A tryptophan sits on a strand of the molecular chaperone DnaJ from Betaproteobacteria, at the end of a short hydrophobic stretch. The nanobody followed here started out lying against that stretch. The structures and effects described all come from computational prediction, and real binding may differ.

Target sequence: MSQQTAQGYRVACPRCAGTGRVDRHANVRGGVCFACGGSGYRVQKTAPAAPARRFAVSACARRTGELVSPVFWLMAKTERAALTKARAQISKGTGYDPATVTVQPSN

Starting nanobody: QVQLVESGGGLVQPGRSLRLSCAASGYSVSFLEMAWYRQAPGKQRELVASISSYGRPEYADSVKGRFTISRDNGKNTVYLQMNSLKPEDTAVYYCNVGLGYYWGQGTQVTVSS

Residues are numbered sequentially along each chain, not by an antibody scheme. The tryptophan is the target's W73, and the nanobody's framework covered much of the stretch leading to it. Framework Y37 lay against the target's V68 and V71, and L47 ran along P70 through W73. On one side, CDR2 and framework D61 met the target's R54. On the other, CDR3 reached F72, the helix residue Q89 and the loop around T94.

Each design was made from, and compared with, the best one so far, called the reference. Substituted positions always belong to the nanobody.

## Design 1: L99G/Y101K

In CDR3, L99 packed against the target's F72, Q89 and T94, while Y101 lay on G93 and T94 and hydrogen-bonded to the G93 backbone. L99G/Y101K was predicted to diminish binding sharply, and no reliable pose emerged. Glycine has no side chain and lysine swaps a flat ring for a flexible, charged one, so CDR3 probably lost much of its packing.

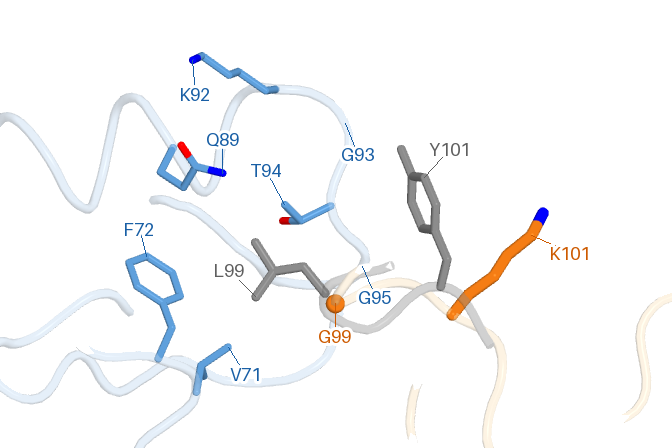
L99G/Y101K near the target's F72, Q89, G93 and T94, with old side chains in gray, new ones in orange and target residues in blue. Only one of the repeated predictions is pictured each time, with dashes for its possible hydrogen bonds; the description keeps to bonds found in a majority of the models.

## Design 2: E58D/L99A

E58, in CDR2, formed a salt bridge with the target's R54 and rested on W73. Shortening both it and L99, the contact with F72, gave a poorer predicted binder with an uncertain pose. Aspartate keeps the charge but has less reach, and alanine offers only a methyl group, so either may have fallen short of its partners.

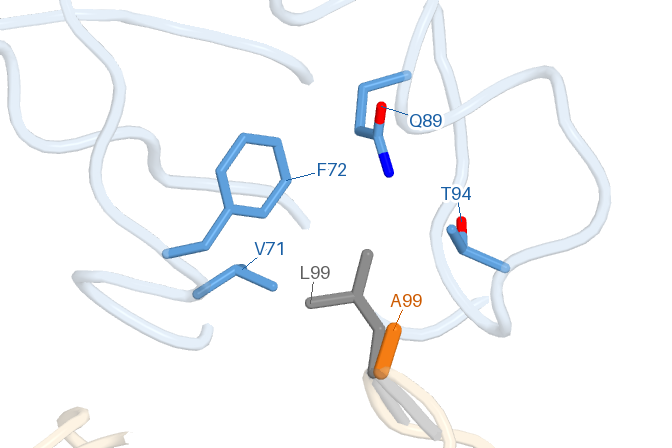
L99A beside the target's V71, F72, Q89 and T94.

## Design 3: L99M/Y101L

This design put hydrophobic replacements at the CDR3 positions facing the target's F72 and its G93–T94 loop. It performed about as well as the reference in silico and was not kept.

M99 still packed on F72 and T94 and made a backbone hydrogen bond with G95, while L101 touched T94. The nanobody's Y37 gained a hydrogen bond to the target's Y96 but stopped packing on V71. The E58–R54 salt bridge disappeared, as did a hydrogen bond from framework K64 to the target's N107. Gains and losses apparently balanced, with methionine a plausible stand-in for leucine.

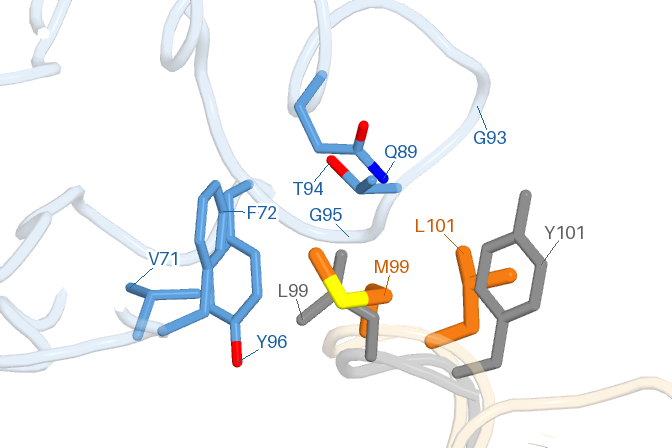
L99M/Y101L with the target's F72, Q89, T94, G95 and Y96.

## Design 4: L99N/Y101L

Y101L again replaced the ring on the target's T94 loop, this time with asparagine in place of the leucine against F72. The modelled interface deteriorated badly, leaving no dependable pose. Only position 99 differed from design 3, so methionine was clearly preferred to asparagine here, presumably because a polar amide is a poor partner for a phenyl ring.

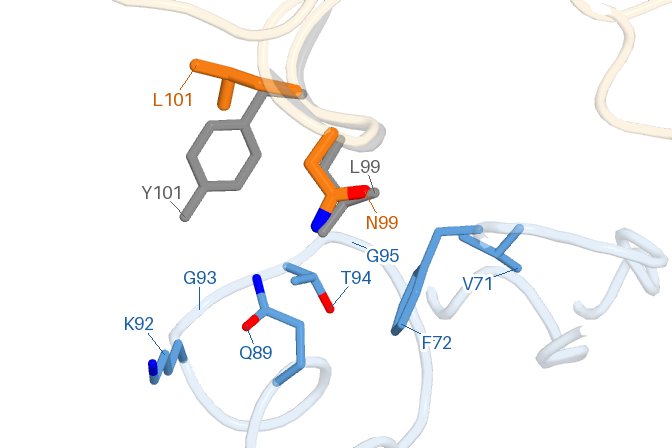
L99N/Y101L near the target's F72, Q89, G93 and T94.

## Design 5: E58W/Y59L

E58 touched the target's R54 and W73, and its neighbor Y59 hydrogen-bonded to R54 through its own backbone. E58W/Y59L underperformed heavily in silico and could not be placed with confidence. Tryptophan may be too bulky for position 58, and losing the ring at 59 could have unsettled the backbone.

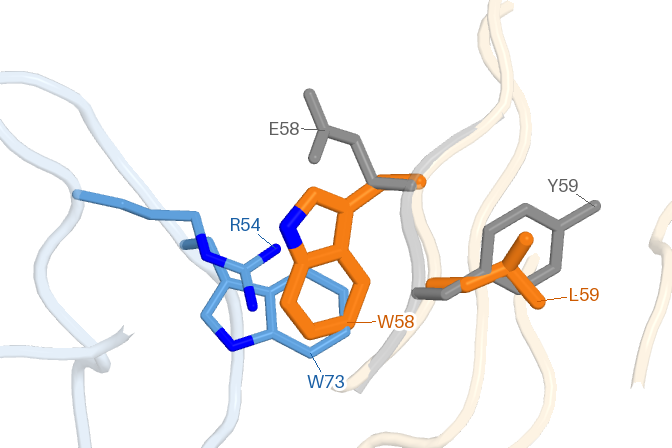
E58W/Y59L beside the target's R54 and W73.

## Design 6: E58I/L99A

Isoleucine replaced the glutamate that reached the target's R54 and W73, and alanine replaced the leucine on F72. The result was a far poorer predicted binder with no settled pose. Design 2 shared L99A and lost less, suggesting that a branched hydrocarbon suits position 58 even less than a short acid does.

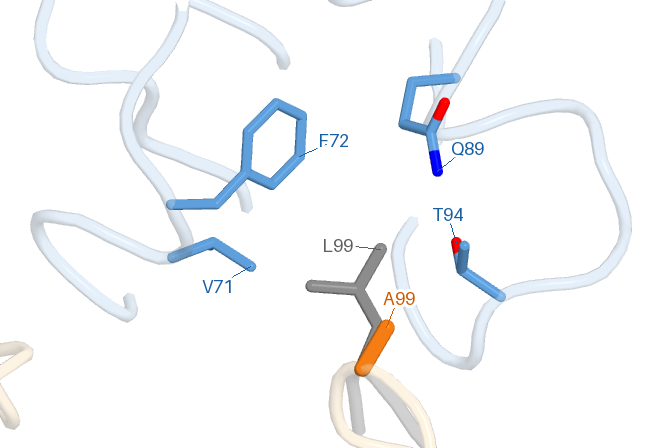
L99A with the target's V71, F72, Q89 and T94.

## Design 7: S50D/Y101L

S50, in CDR2, only grazed the target's W73, while Y101 lay on G93 and T94. With S50D/Y101L, predicted binding fell steeply and the pose became uncertain. Since Y101L had been tolerated in design 3, albeit beside M99, suspicion falls on the aspartate, whose charge would be costly to shield from water next to a tryptophan.

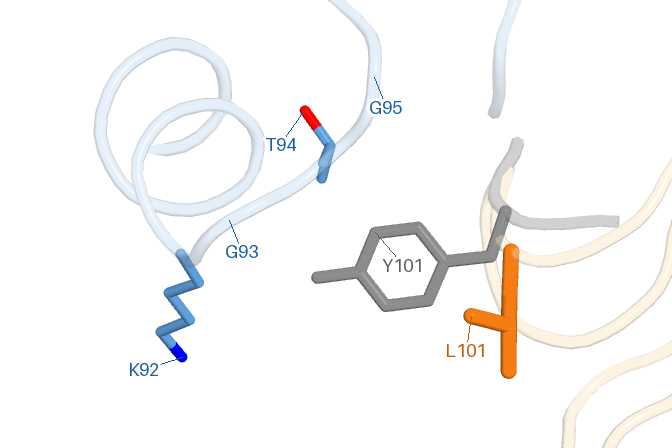
Y101L beside the target's K92, G93, T94 and G95.

## Design 8: E58W/Y101H

These substitutions removed the glutamate paired with the target's R54 and the tyrosine bonded to G93. The modelled interface deteriorated severely, with no convincing placement. Both designs carrying W58 had now fared badly, consistent with crowding near W73, so this result said little about histidine itself.

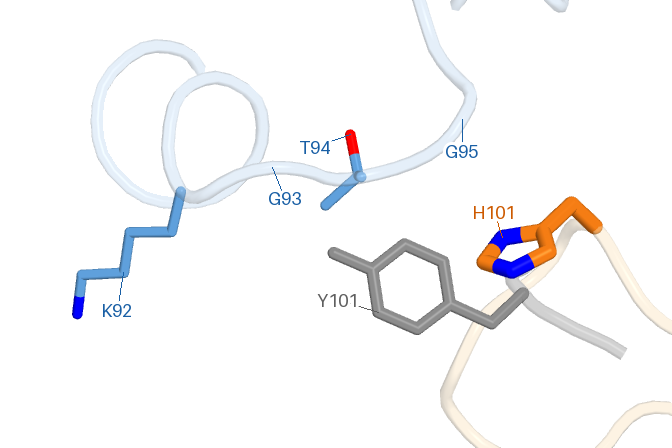
Y101H near the target's K92, G93, T94 and G95.

## Design 9: Y59P/G100R

Y59 met the target's R54 through its backbone, and G100, in CDR3, brushed Y96. Y59P/G100R was predicted to diminish binding greatly and yielded no trustworthy pose. Proline restricts the backbone, and arginine adds bulk and charge where there had been no side chain. Either could have distorted the binding surface.

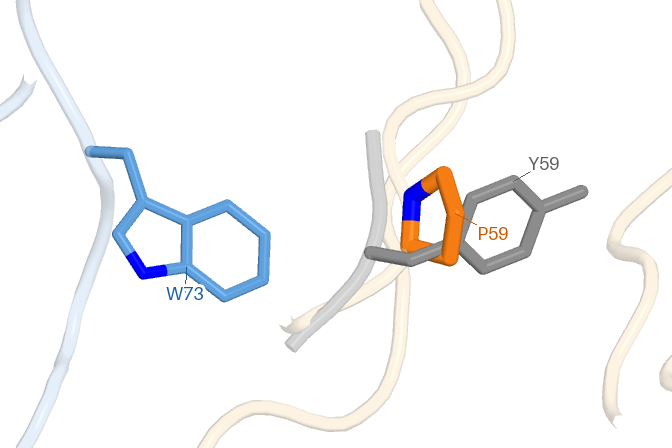
Y59P near the target's W73.

## Design 10: S50D/Y59F

Aspartate again replaced the serine at the edge of the target's W73, while Y59, the backbone partner of R54, lost its hydroxyl. This was a much poorer predicted binder, without a reliable pose. Y59F is a mild chemical change, making D50 the likelier cause, as in design 7.

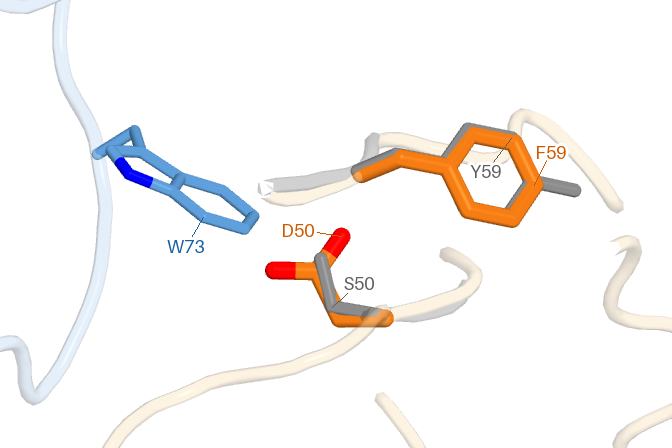
S50D/Y59F beside the target's W73.

## Design 11: Y59R/L99I

Arginine took the place of the tyrosine next to the target's R54, and the leucine on F72, Q89 and T94 became its isomer. The design fell far behind the reference in silico, and its pose was unresolved. R59 may have repelled R54, or isoleucine, which branches closer to the backbone, may have fitted poorly against F72.

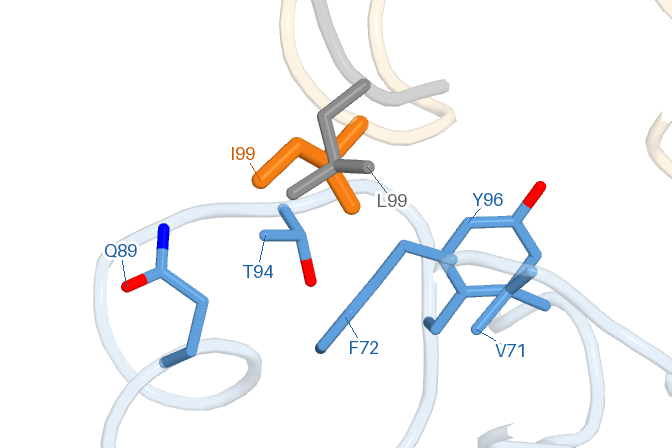
L99I with the target's F72, Q89, T94 and Y96.

## Design 12: S50L/L99N

S50L enlarged a residue that scarcely reached the target's W73, and L99N made the contact with F72 polar. The modelled interface deteriorated drastically, and no clear pose remained. Asparagine had already looked unsuitable at 99, so whether leucine fits at 50 stayed open.

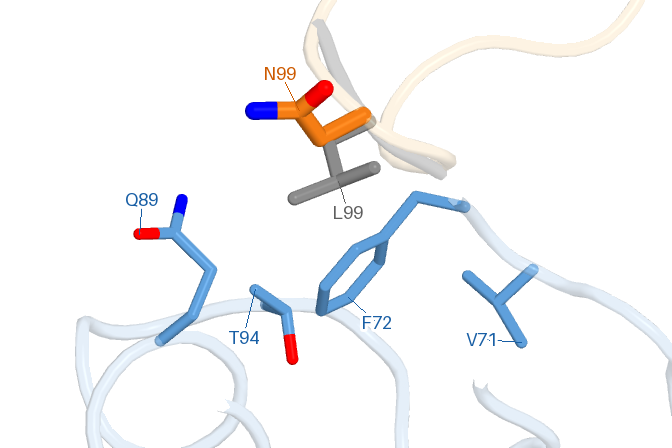
L99N near the target's V71, F72, Q89 and T94.

## Design 13: E58R/Y59F

E58R reversed the charge that paired with the target's R54 beside W73, and Y59F trimmed the residue whose backbone also held R54. The pair was predicted to boost binding greatly and became the reference.

R58 packed on W73 without the salt bridge, F59 kept the backbone hydrogen bond, and Y101 picked up the target's G95. Arginine can lie favorably against an aromatic ring, but these contacts do not readily explain so large a gain, and neither substitution can claim it alone. The salt bridge, at least, was dispensable.

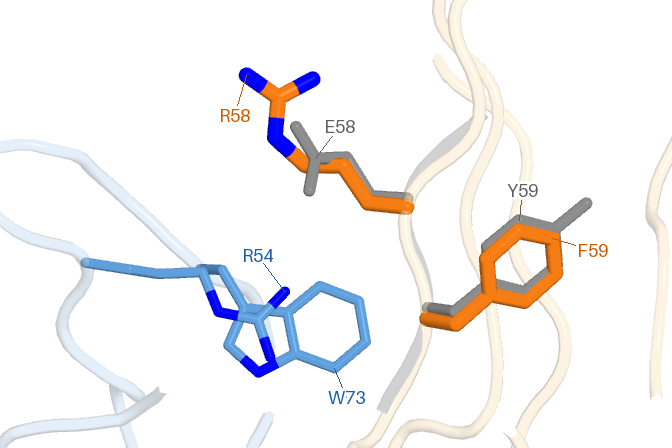
E58R/Y59F with the target's R54 and W73.

## Design 14: F59A/Y101I

In the new reference, F59 bonded to the target's R54, while Y101 packed on R62, R63, T94 and G95 and hydrogen-bonded to the T94 backbone. Removing both rings gave a far poorer predicted binder with no credible pose. Isoleucine lacks tyrosine's reach and hydroxyl, and the ring at 59 may help hold its own backbone in position.

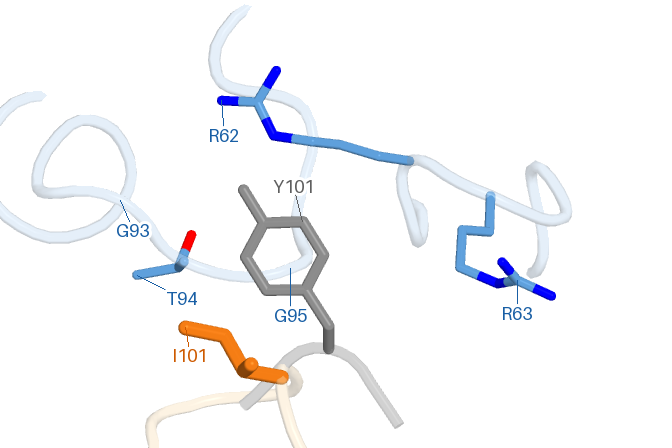
Y101I beside the target's R62, R63, T94 and G95.

## Design 15: Y101N/Y102Q

Y101 spanned the target's R62, R63 and T94 loop, and the adjacent Y102 also leaned on R63. Turning both into amides was predicted to diminish binding substantially, and the pose was left in doubt. Amides can hydrogen-bond, but they probably offered too little surface to replace the rings together.

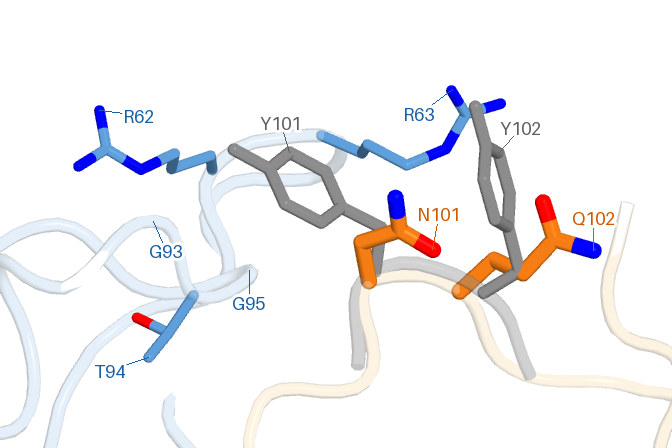
Y101N/Y102Q near the target's R62, R63, T94 and G95.

## Design 16: S50G/R58Q

S50 skimmed the target's W73, and R58 packed against it. S50G/R58Q underperformed in silico. G50 still barely reached the tryptophan and Q58 still lay on it, but Y101 lost its contact with the target's G95. A neutral side chain may sit less favorably on the ring, or glycine may have loosened CDR2, though the contacts settle neither idea.

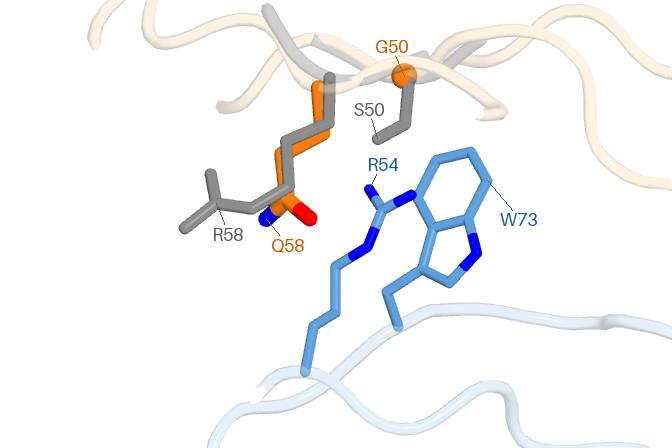
S50G/R58Q with the target's R54 and W73.

## Design 17: G100K/Y101R

G100 lightly touched the target's G95 and Y96, beside Y101 and its contacts with R62, R63 and T94. With both made basic, the modelled interface deteriorated sharply and no firm pose was found. Two long, positive side chains near the target's arginines could bring both repulsion and crowding.

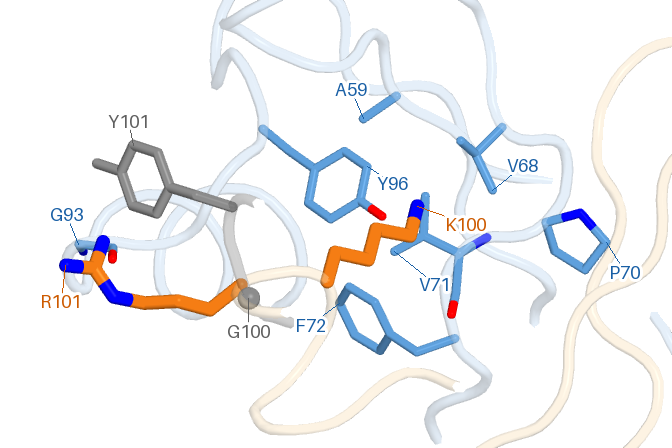
G100K/Y101R near the target's V68, V71, F72 and Y96.

## Design 18: R58E/G100N

R58E returned glutamate to the position on the target's W73, and G100N added a side chain near G95 and Y96. This design outperformed the reference in silico and replaced it.

E58 regained the salt bridge with R54 while still packing on W73. N100 only grazed Y96, and framework L47 lost contact with the target's V71. The restored charge pair may have helped, but design 13 had done well without it, and asparagine could instead have influenced the shape of CDR3.

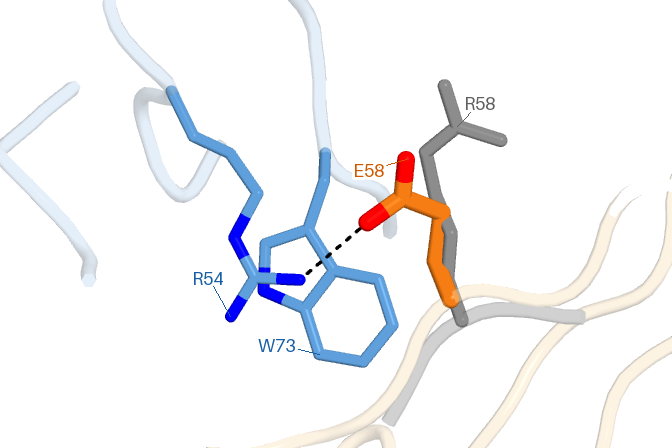
R58E beside the target's R54 and W73.

## Design 19: Y101H/Y102A

By now Y101 had shifted to pack on the target's A61 and hydrogen-bond to T64, and Y102 made no lasting contact. Y101H/Y102A was a better predicted binder and was kept.

H101 packed against the target's A61, E66, G95 and Y96 and hydrogen-bonded to E66. A102 stayed clear of the target, and L47 recovered its contact with V71. A compact, polar ring seems suited to this spot beside an acid, although removing Y102 may also have helped. Histidine's poor showing in design 8 had come with W58 and a different CDR3.

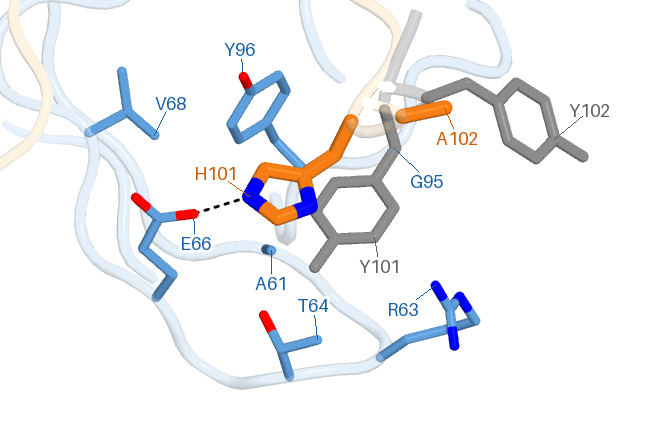
Y101H/Y102A with the target's A61, T64, E66, G95 and Y96.

## The best design

Design 19 was the best overall. It carried Y59F/G100N/Y101H/Y102A, with position 58 back at its original glutamate, and was a far better predicted binder than the start, with a confidently modelled interface.

Final nanobody: QVQLVESGGGLVQPGRSLRLSCAASGYSVSFLEMAWYRQAPGKQRELVASISSYGRPEFADSVKGRFTISRDNGKNTVYLQMNSLKPEDTAVYYCNVGLNHAWGQGTQVTVSS

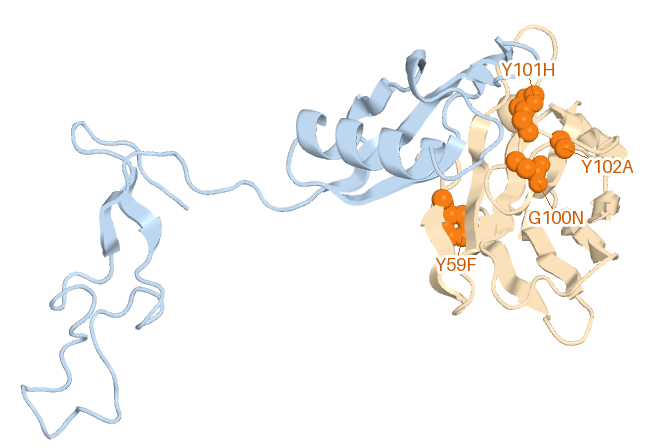
The final complex, with the target in pale blue, the nanobody in pale orange and side chains that differ from the start as orange spheres.

## What this target wants

The predictions favor a framework that covers the target's L67–W73 stretch. Y37, L47 and A60 supplied hydrophobic packing, R45 and L47 made backbone hydrogen bonds to S69 and P70, and salt bridges joined R45 to the target's E66 and D61 to its R54. These framework positions were never varied, so their importance is inferred from contacts.

In CDR2, the predictions favor a long, charged side chain at 58 lying on W73. Both glutamate and arginine served, whereas designs with aspartate, glutamine, isoleucine or tryptophan lost ground. Position 59 did best with an aromatic ring, phenylalanine in the leading designs. Serine is the safest choice at 50, and aspartate is one to avoid.

In CDR3, they favor leucine, or possibly methionine, at 99 against F72 and T94, over tiny, polar or beta-branched residues. Position 100 accepted glycine or asparagine, while designs with lysine or arginine there or at 101 fared badly. Histidine at 101, bonded to E66 and followed by alanine, gave the best modelled result. Because every design changed two positions, these preferences are best supported in the combinations in which they appeared.